The binder, a nanobody, covers a surface of NrdH-redoxin from the Nitrospinae/Tectomicrobia group that runs from the N-terminus across exposed β-strands to a helical patch. This surface mixes hydrophobic and charged side chains with accessible backbone.

Target sequence: MPPTLVLYTRRECRLCEEAKAQLRAQFPRLPVEEVDVDADPALAARHGVEVPVAFLGGVKAFKYRLDPARLRRLLAGG

Starting nanobody: QVQLVESGGGLVQPGRSLRLSCAASGYTIRYYMMAWYRQAPGKQRELVASIFPTGHTEYADSVKGRFTISRDNGKNTVYLQMNSLKPEDTAVYYCNVHPESYWGQGTQVTVSS

Structure prediction before any mutation:
């Protein structure tokens, strides 16, 4: 069962759109659940300037920009 | 302000069941990935189960088929139903809300004859 990447984003975020495009291009079969930090005021207040940030299996995979080498290592189990 | 409070741990015999609870305050859990982790003495903390905002769940291989993560958004609480417990499940169990790095005190689960 492949793990699902959780990607925290917000509206009108250039880095968020770049990260999503890169994920679609480089990891097309990876399930991604996008969480809009603006949907919850508490989340927006705490993390709104730290987007995008992504977690795989509870481990931070990247912040701001996709790190493909690290994400491949995490997906490989390691 | 923001709190995650784990409860439901205890000492049980192998093969028995326990249900852990994680009551959250300061967060509306339906917007977050919620997870249970465990840490046995001398070992690294490991992810046990996750529940995603959509309701999708994922499990570590060592607990798949025996443990079930669930949530009650109305009570703002996450649960871990642990069936067919083994001595290897002995650990302190923590709940966590992503992307936060906050960890509470946890709840001890001990599986022993």
């Amino acid at each position: 069962m492949p793990p699902t990447l959780v990607l925290y984003t917000r509206r009108e975020c250039r880095l968020c759109e770049e990260a999503k495009a890169q994920l679609r291009a480089q990891f097309p079969r990876l399930p991604v659940e996008e969480v809009d930090v603006d949907a919850d005021p508490a989340l927006a207040a705490r993390h709104g300037v730290e987007v995008p940030v992504a977690f795989l299996g509870g481990v931070k995979a990247f912040k701001y920009r996709l790190d493909p080498a690290r994400l491949r290592r995490l997906l490989a189990g390691g | 302000q923001v709190q995650l409070v784990e409860s439901g741990g205890g000492l049980v015999q192998p093969g028995r069941s326990l249900r852990l609870s994680c009551a959250a305050s300061g967060y509306t859990i339906r917007y977050y990935m919620m997870a249970w982790y465990r840490q046995a003495p001398g070992k690294q903390r490991e992810l046990v189960a996750s529940i995603f905002p959509t309701g999708h769940t994922e499990y570590a291989d060592s607990v798949k088929g025996r443990f079930t993560i669930s949530r009650d958004n109305g009570k703002n609480t996450v649960y871990l139903q642990m069936n067919s417990l083994k001595p290897e499940d002995t650990a302190v169990y923590y709940c966590n809300v992503h992307p936060e790095s906050y960890w509470g005190q946890g709840t001890q689960v001990t599986v022993s004859s």

All structures and binding effects here are computed, not measured in a laboratory. Numbering is sequential along each chain, with no antibody scheme applied. Each trial mutates the template, the best design so far.

At the start, the binder's CDR1 lies against target V6, A39, D40 and L43. CDR2 meets target T4, V6 and E33, while CDR3 reaches target Y8, R46, H47 and G58.

## Trial 1

Against the target, G26->R + Y27->D + T57->R makes for a worse predicted binder. In CDR1, G26 only grazes target A42 and Y27 grazes target R46, while T57 in CDR2 has no steady partner. Aspartate might seem a match for R46, but the variant cannot be placed reliably, so the cause remains open.

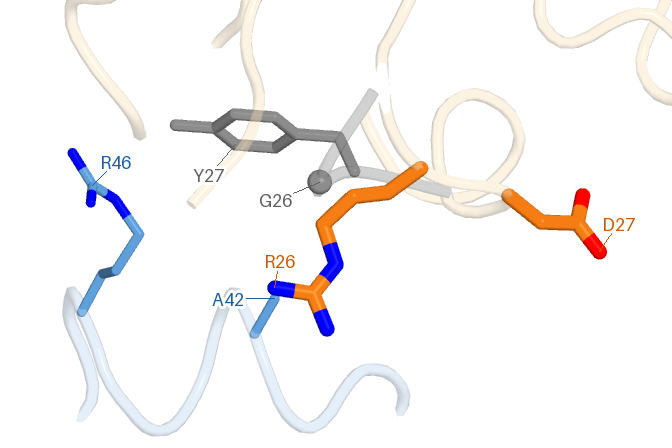
G26->R and Y27->D are laid onto the earlier pose near target A42 and R46, with old side chains gray, new ones orange and target residues blue. Here and below, any dashes link polar atoms that lie close in one sampled model; the description keeps to bonds found in a majority of the models.

## Trial 2

The predicted effect of Y27->G + Y32->N + F52->Y on binding is unfavorable. In the template, binder Y32 packs against target D40 and L43 and hydrogen bonds to both. The shorter asparagine may fail to reach them, although the variant's position is too uncertain to tell.

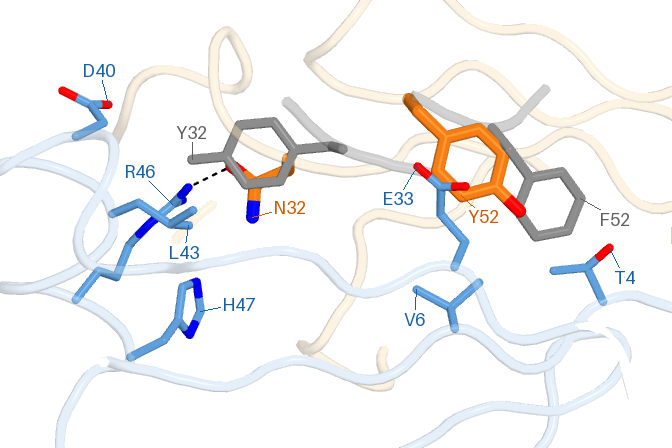
F52->Y and Y32->N appear with target T4, V6, E33, D40 and L43.

## Trial 3

The effect of M33->Y + F52->K + P99->R, judged against the template, is a predicted reduction in binding. Binder M33 and F52 cover target V6, and P99 rests against target Y8, L43, H47 and F55. No dependable pose emerges; plausibly, these largely nonpolar sites accept charge poorly.

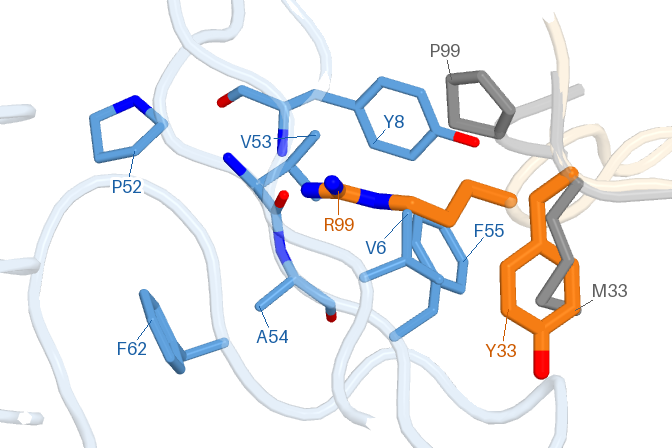
P99->R and M33->Y are laid onto the earlier pose near target V6, Y8 and F55.

## Trial 4

F52->Y + T54->R + H56->R makes for a better predicted binder, which becomes the template. In CDR2, H56 scarcely meets the target, whereas the longer R56 hydrogen bonds to target T4 and the backbone of P2. R54 replaces threonine's hydrogen bond to target E33 with one from its own backbone. Y52 still covers target T4 and V6 but no longer packs on E33.

The pose also shifts. Binder G26, T28 and Y31 gain hydrogen bonds to target R46, D40 and Y8, respectively, while binder Y32 releases D40. The benefit may therefore come from the whole rearrangement.

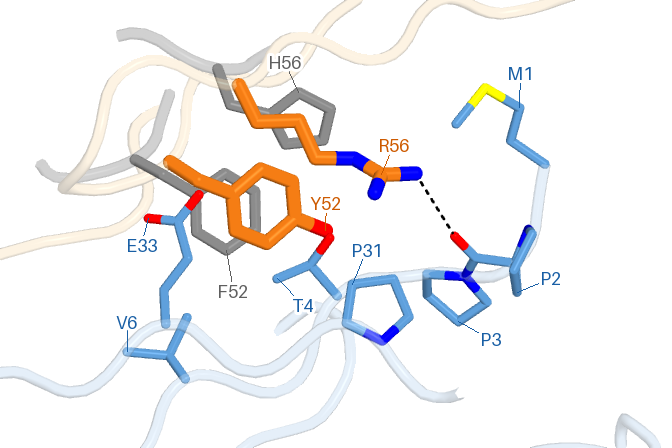
F52->Y and H56->R appear with target P2, T4, V6 and E33.

## Trial 5

For T28->R + G55->R + E58->Y, the computed effect on binding is unfavorable. Binder T28 hydrogen bonds to target D40, whereas G55 and E58 only brush the target. Each replacement adds bulk, which may crowd the interface, but the model offers no trustworthy arrangement.

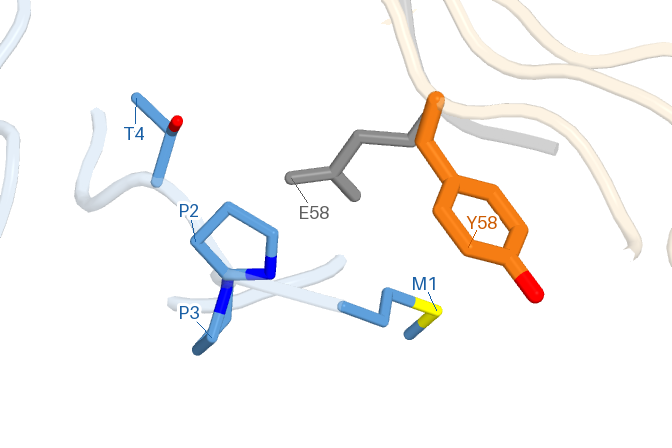
E58->Y appears with target M1, P2, P3 and T4.

## Trial 6

The effect of Y52->L + E58->N + P99->A is a predicted reduction in binding. The mutations remove the binder's aromatic ring over target T4 and V6 and its proline against target F55. Lost packing is a reasonable guess, though the variant has no well-defined pose.

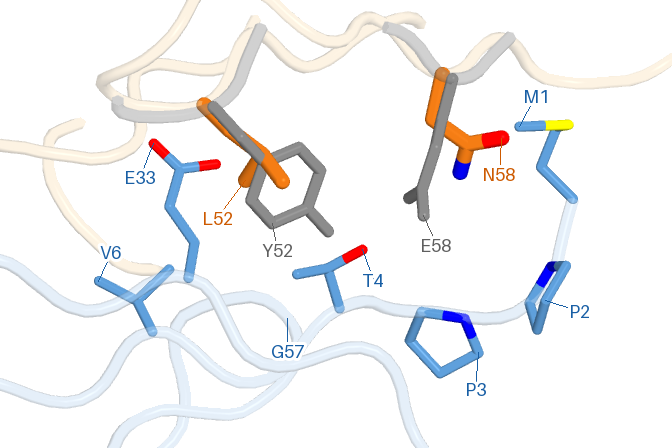
Y52->L and E58->N appear with target P2, P3, T4 and V6.

## Trial 7

Y31->F + M33->Q + H98->L makes for a better predicted binder and is carried forward. Binder F31 keeps tyrosine's packing against target V35, A39, D40 and L43 and its backbone hydrogen bond to target Y8, so these contacts need no hydroxyl. Q33 and L98 touch target G57 and G58 only lightly, where M33 packed on G57 and H98 on G58.

Elsewhere, binder Y52 gains a hydrogen bond to the backbone of target T4, and binder E58 settles against target M1 and P3, while T28 loses its bond to target D40. The contacts single out no one mutation as the cause.

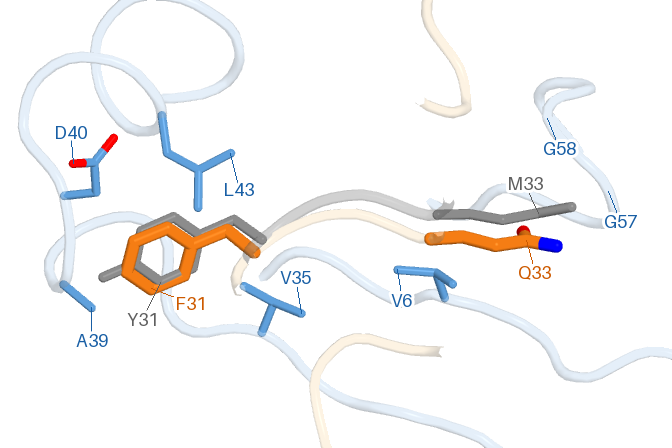
Y31->F and M33->Q appear with target V35, A39, D40, L43 and G57.

## Trial 8

The predicted effect of Y27->V + Y52->R + R56->E on binding is strongly unfavorable. Binder Y52 and R56 both hydrogen bond to target T4, and R56 also contacts target E33. Glutamate near E33 could be repelled, and arginine may cover target V6 poorly. Without a reliable pose, both ideas remain inferences.

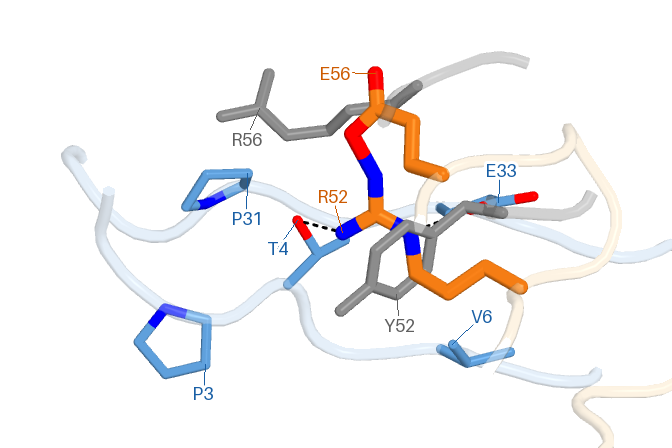
Y52->R and R56->E appear with target T4, V6, P31 and E33.

## Trial 9

Judged against the template, R54->I + Y59->S + L98->E brings a large predicted reduction in binding. Binder R54 lies along target E33 and hydrogen bonds to the backbone of E34. Isoleucine offers this acidic stretch no polar side chain, while glutamate puts a charge near target G57 and G58. Either could matter, but the variant's placement is unresolved.

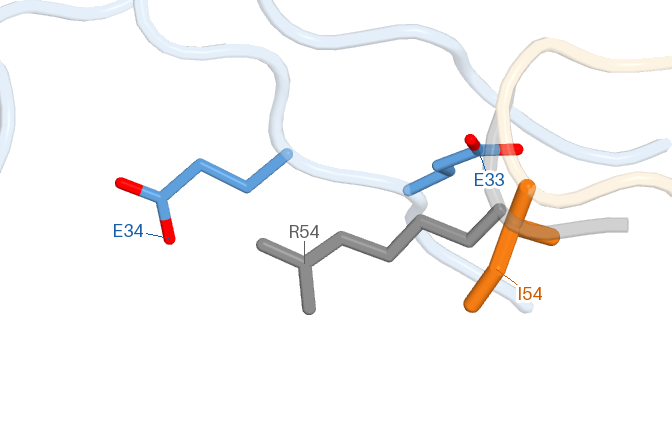
R54->I appears with target E33 and E34.

## Trial 10

Y27->I + I29->V + P99->G makes for a better predicted binder, the new template. The mutated positions themselves contribute little contact: I27 loosens tyrosine's packing on target R46, position 29 still has no steady partner, and G99 gives up proline's packing on target F55 and G58.

However, binder T28 regains its hydrogen bond to target D40, R56 trades some packing for a bond to the backbone of target P2, and L98 packs against target G57. Smaller residues may let the loops seat their neighbors better.

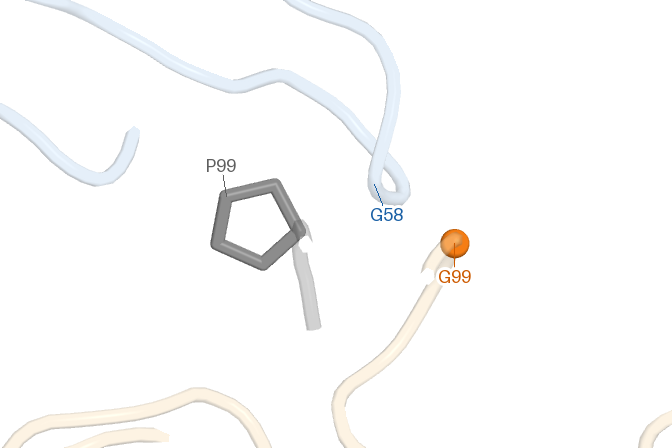
P99->G appears near target G58, with the old binder laid onto the new pose.

## Trial 11

For F31->I + E58->D + G99->F, the computed effect on binding is strongly unfavorable. Branched isoleucine may not fill the space that binder F31 occupies between target V35 and L43, and a ring at binder position 99 may crowd target G58. The model settles on no clear pose to check this against.

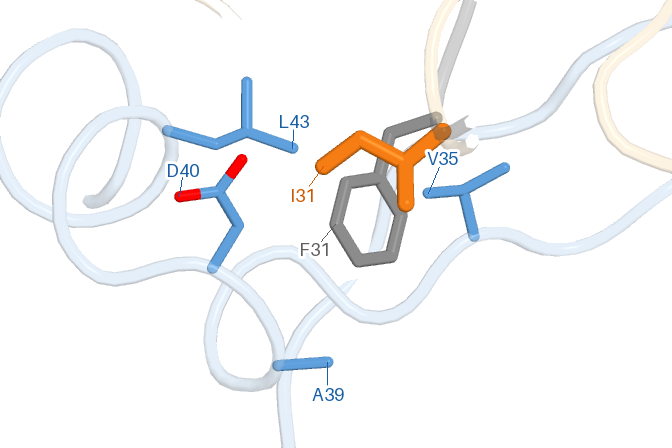
F31->I appears with target V35, A39, D40 and L43.

## Trial 12

The effect of Y52->R + R54->K + L98->Q is a large predicted reduction in binding. The binder again loses its ring over target V6, and polar glutamine replaces the leucine against target G57 and G58. Weaker nonpolar packing would fit the result, although the variant's orientation is uncertain.

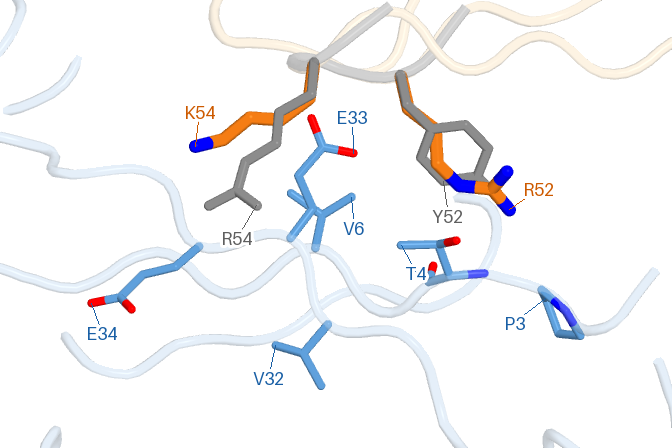
Y52->R and R54->K appear with target T4, V6, E33 and E34.

## Trial 13

F31->Y + R56->H + L98->H makes for a much worse predicted binder. Y31 keeps phenylalanine's contacts. H56 hydrogen bonds to target T4 and E33 but no longer reaches target M1 and P2. Binder H98 and G99 both gain hydrogen bonds to the backbone of target G58. Added hydrogen bonds need not help, since polar groups must shed water to form them; that cost, or the lost N-terminal contacts, may be responsible.

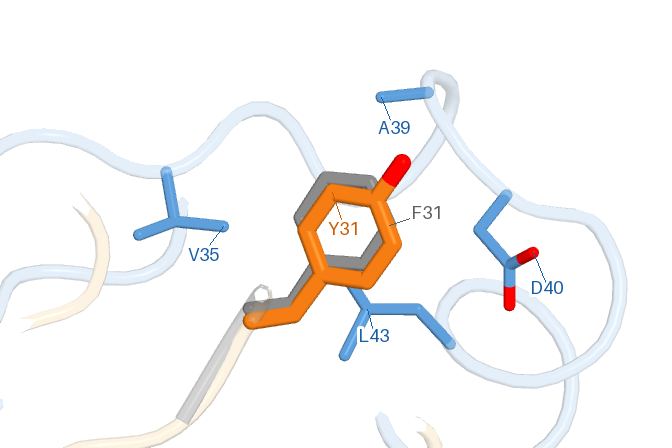
F31->Y appears with target V35, A39, D40 and L43.

## Trial 14

The predicted effect of F31->M + Y52->S + L98->F on binding is strongly unfavorable. The pose shifts, with M31 leaving phenylalanine's site for target Y8 and H47, and F98 moving to target P3. S52 hydrogen bonds to target E33 but leaves T4 and V6. A new salt bridge between binder R30 and target D40 apparently cannot repay the lost aromatic packing.

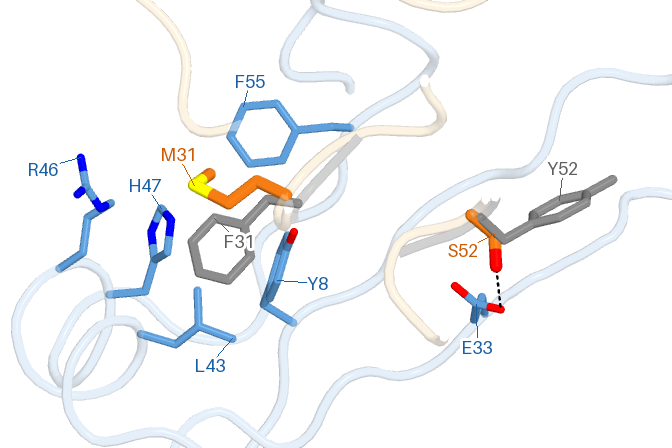
F31->M and Y52->S appear with target Y8, E33, L43 and H47, with the old binder laid onto the new pose.

## Trial 15

Against the template, Y52->F + R54->K + L98->H brings a large predicted reduction in binding. F52 keeps its packing but, lacking a hydroxyl, loses the hydrogen bond to the backbone of target T4. K54 reproduces arginine's contacts with target E33, and H98 adds a bond to the backbone of target G58. The missing hydroxyl is a candidate, but these modest contact changes do not explain so large a drop.

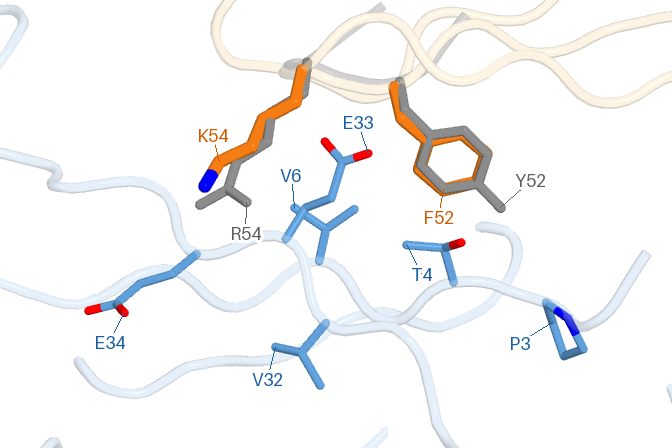
Y52->F and R54->K appear with target T4, V6 and E33.

## Trial 16

Y52->F + R54->K + R56->H makes for a much worse predicted binder. F52 and K54 behave as before, and H56 only skims target T4 and E33, giving up arginine's hold on target M1, P2 and T4. Because L98 remains, this loss traces to the CDR2 mutations, though to no single one.

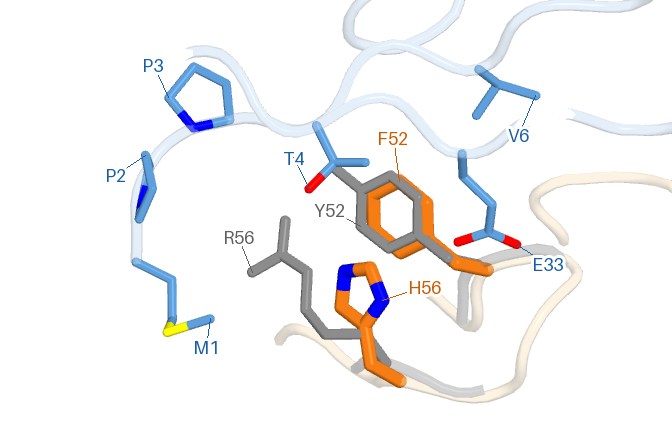
Y52->F and R56->H appear with target M1, P2, T4, V6 and E33.

## What the target wants

The best design comes from trial 10 and retains the mutations of trials 4 and 7. It is predicted to bind far better than the starting nanobody, with a confidently modelled interface.

Final nanobody: QVQLVESGGGLVQPGRSLRLSCAASGITVRFYQMAWYRQAPGKQRELVASIYPRGRTEYADSVKGRFTISRDNGKNTVYLQMNSLKPEDTAVYYCNVLGESYWGQGTQVTVSS

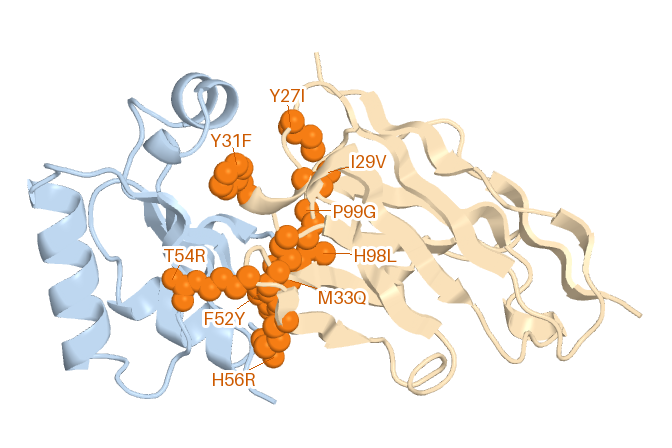
The whole final complex shows the target in pale blue and the binder in pale orange, with side chains that differ from the start as orange spheres.

The predictions favor an aromatic ring at binder position 31, here phenylalanine, against target V35, A39, D40 and L43, with its backbone bonded to target Y8. Beside it, binder T28 offers a hydroxyl to target D40, and binder Y32 and Y102 hydrogen bond to target R46.

In CDR2, they favor tyrosine at 52 to cover target V6 and bond to the backbone of T4, with binder P53 packing on target V6 and V35. Arginine suits position 54, along target E33, and position 56, where its length reaches the target's N-terminus. In CDR3, they favor leucine at 98 against target G57 and G58, followed by a small residue.

Every mutation is tested in company, so these preferences describe combinations. The predictions discourage removing the rings at binder positions 31 and 52, shortening the arginines at 54 and 56, and exchanging leucine 98 for a polar residue, even one that adds a hydrogen bond.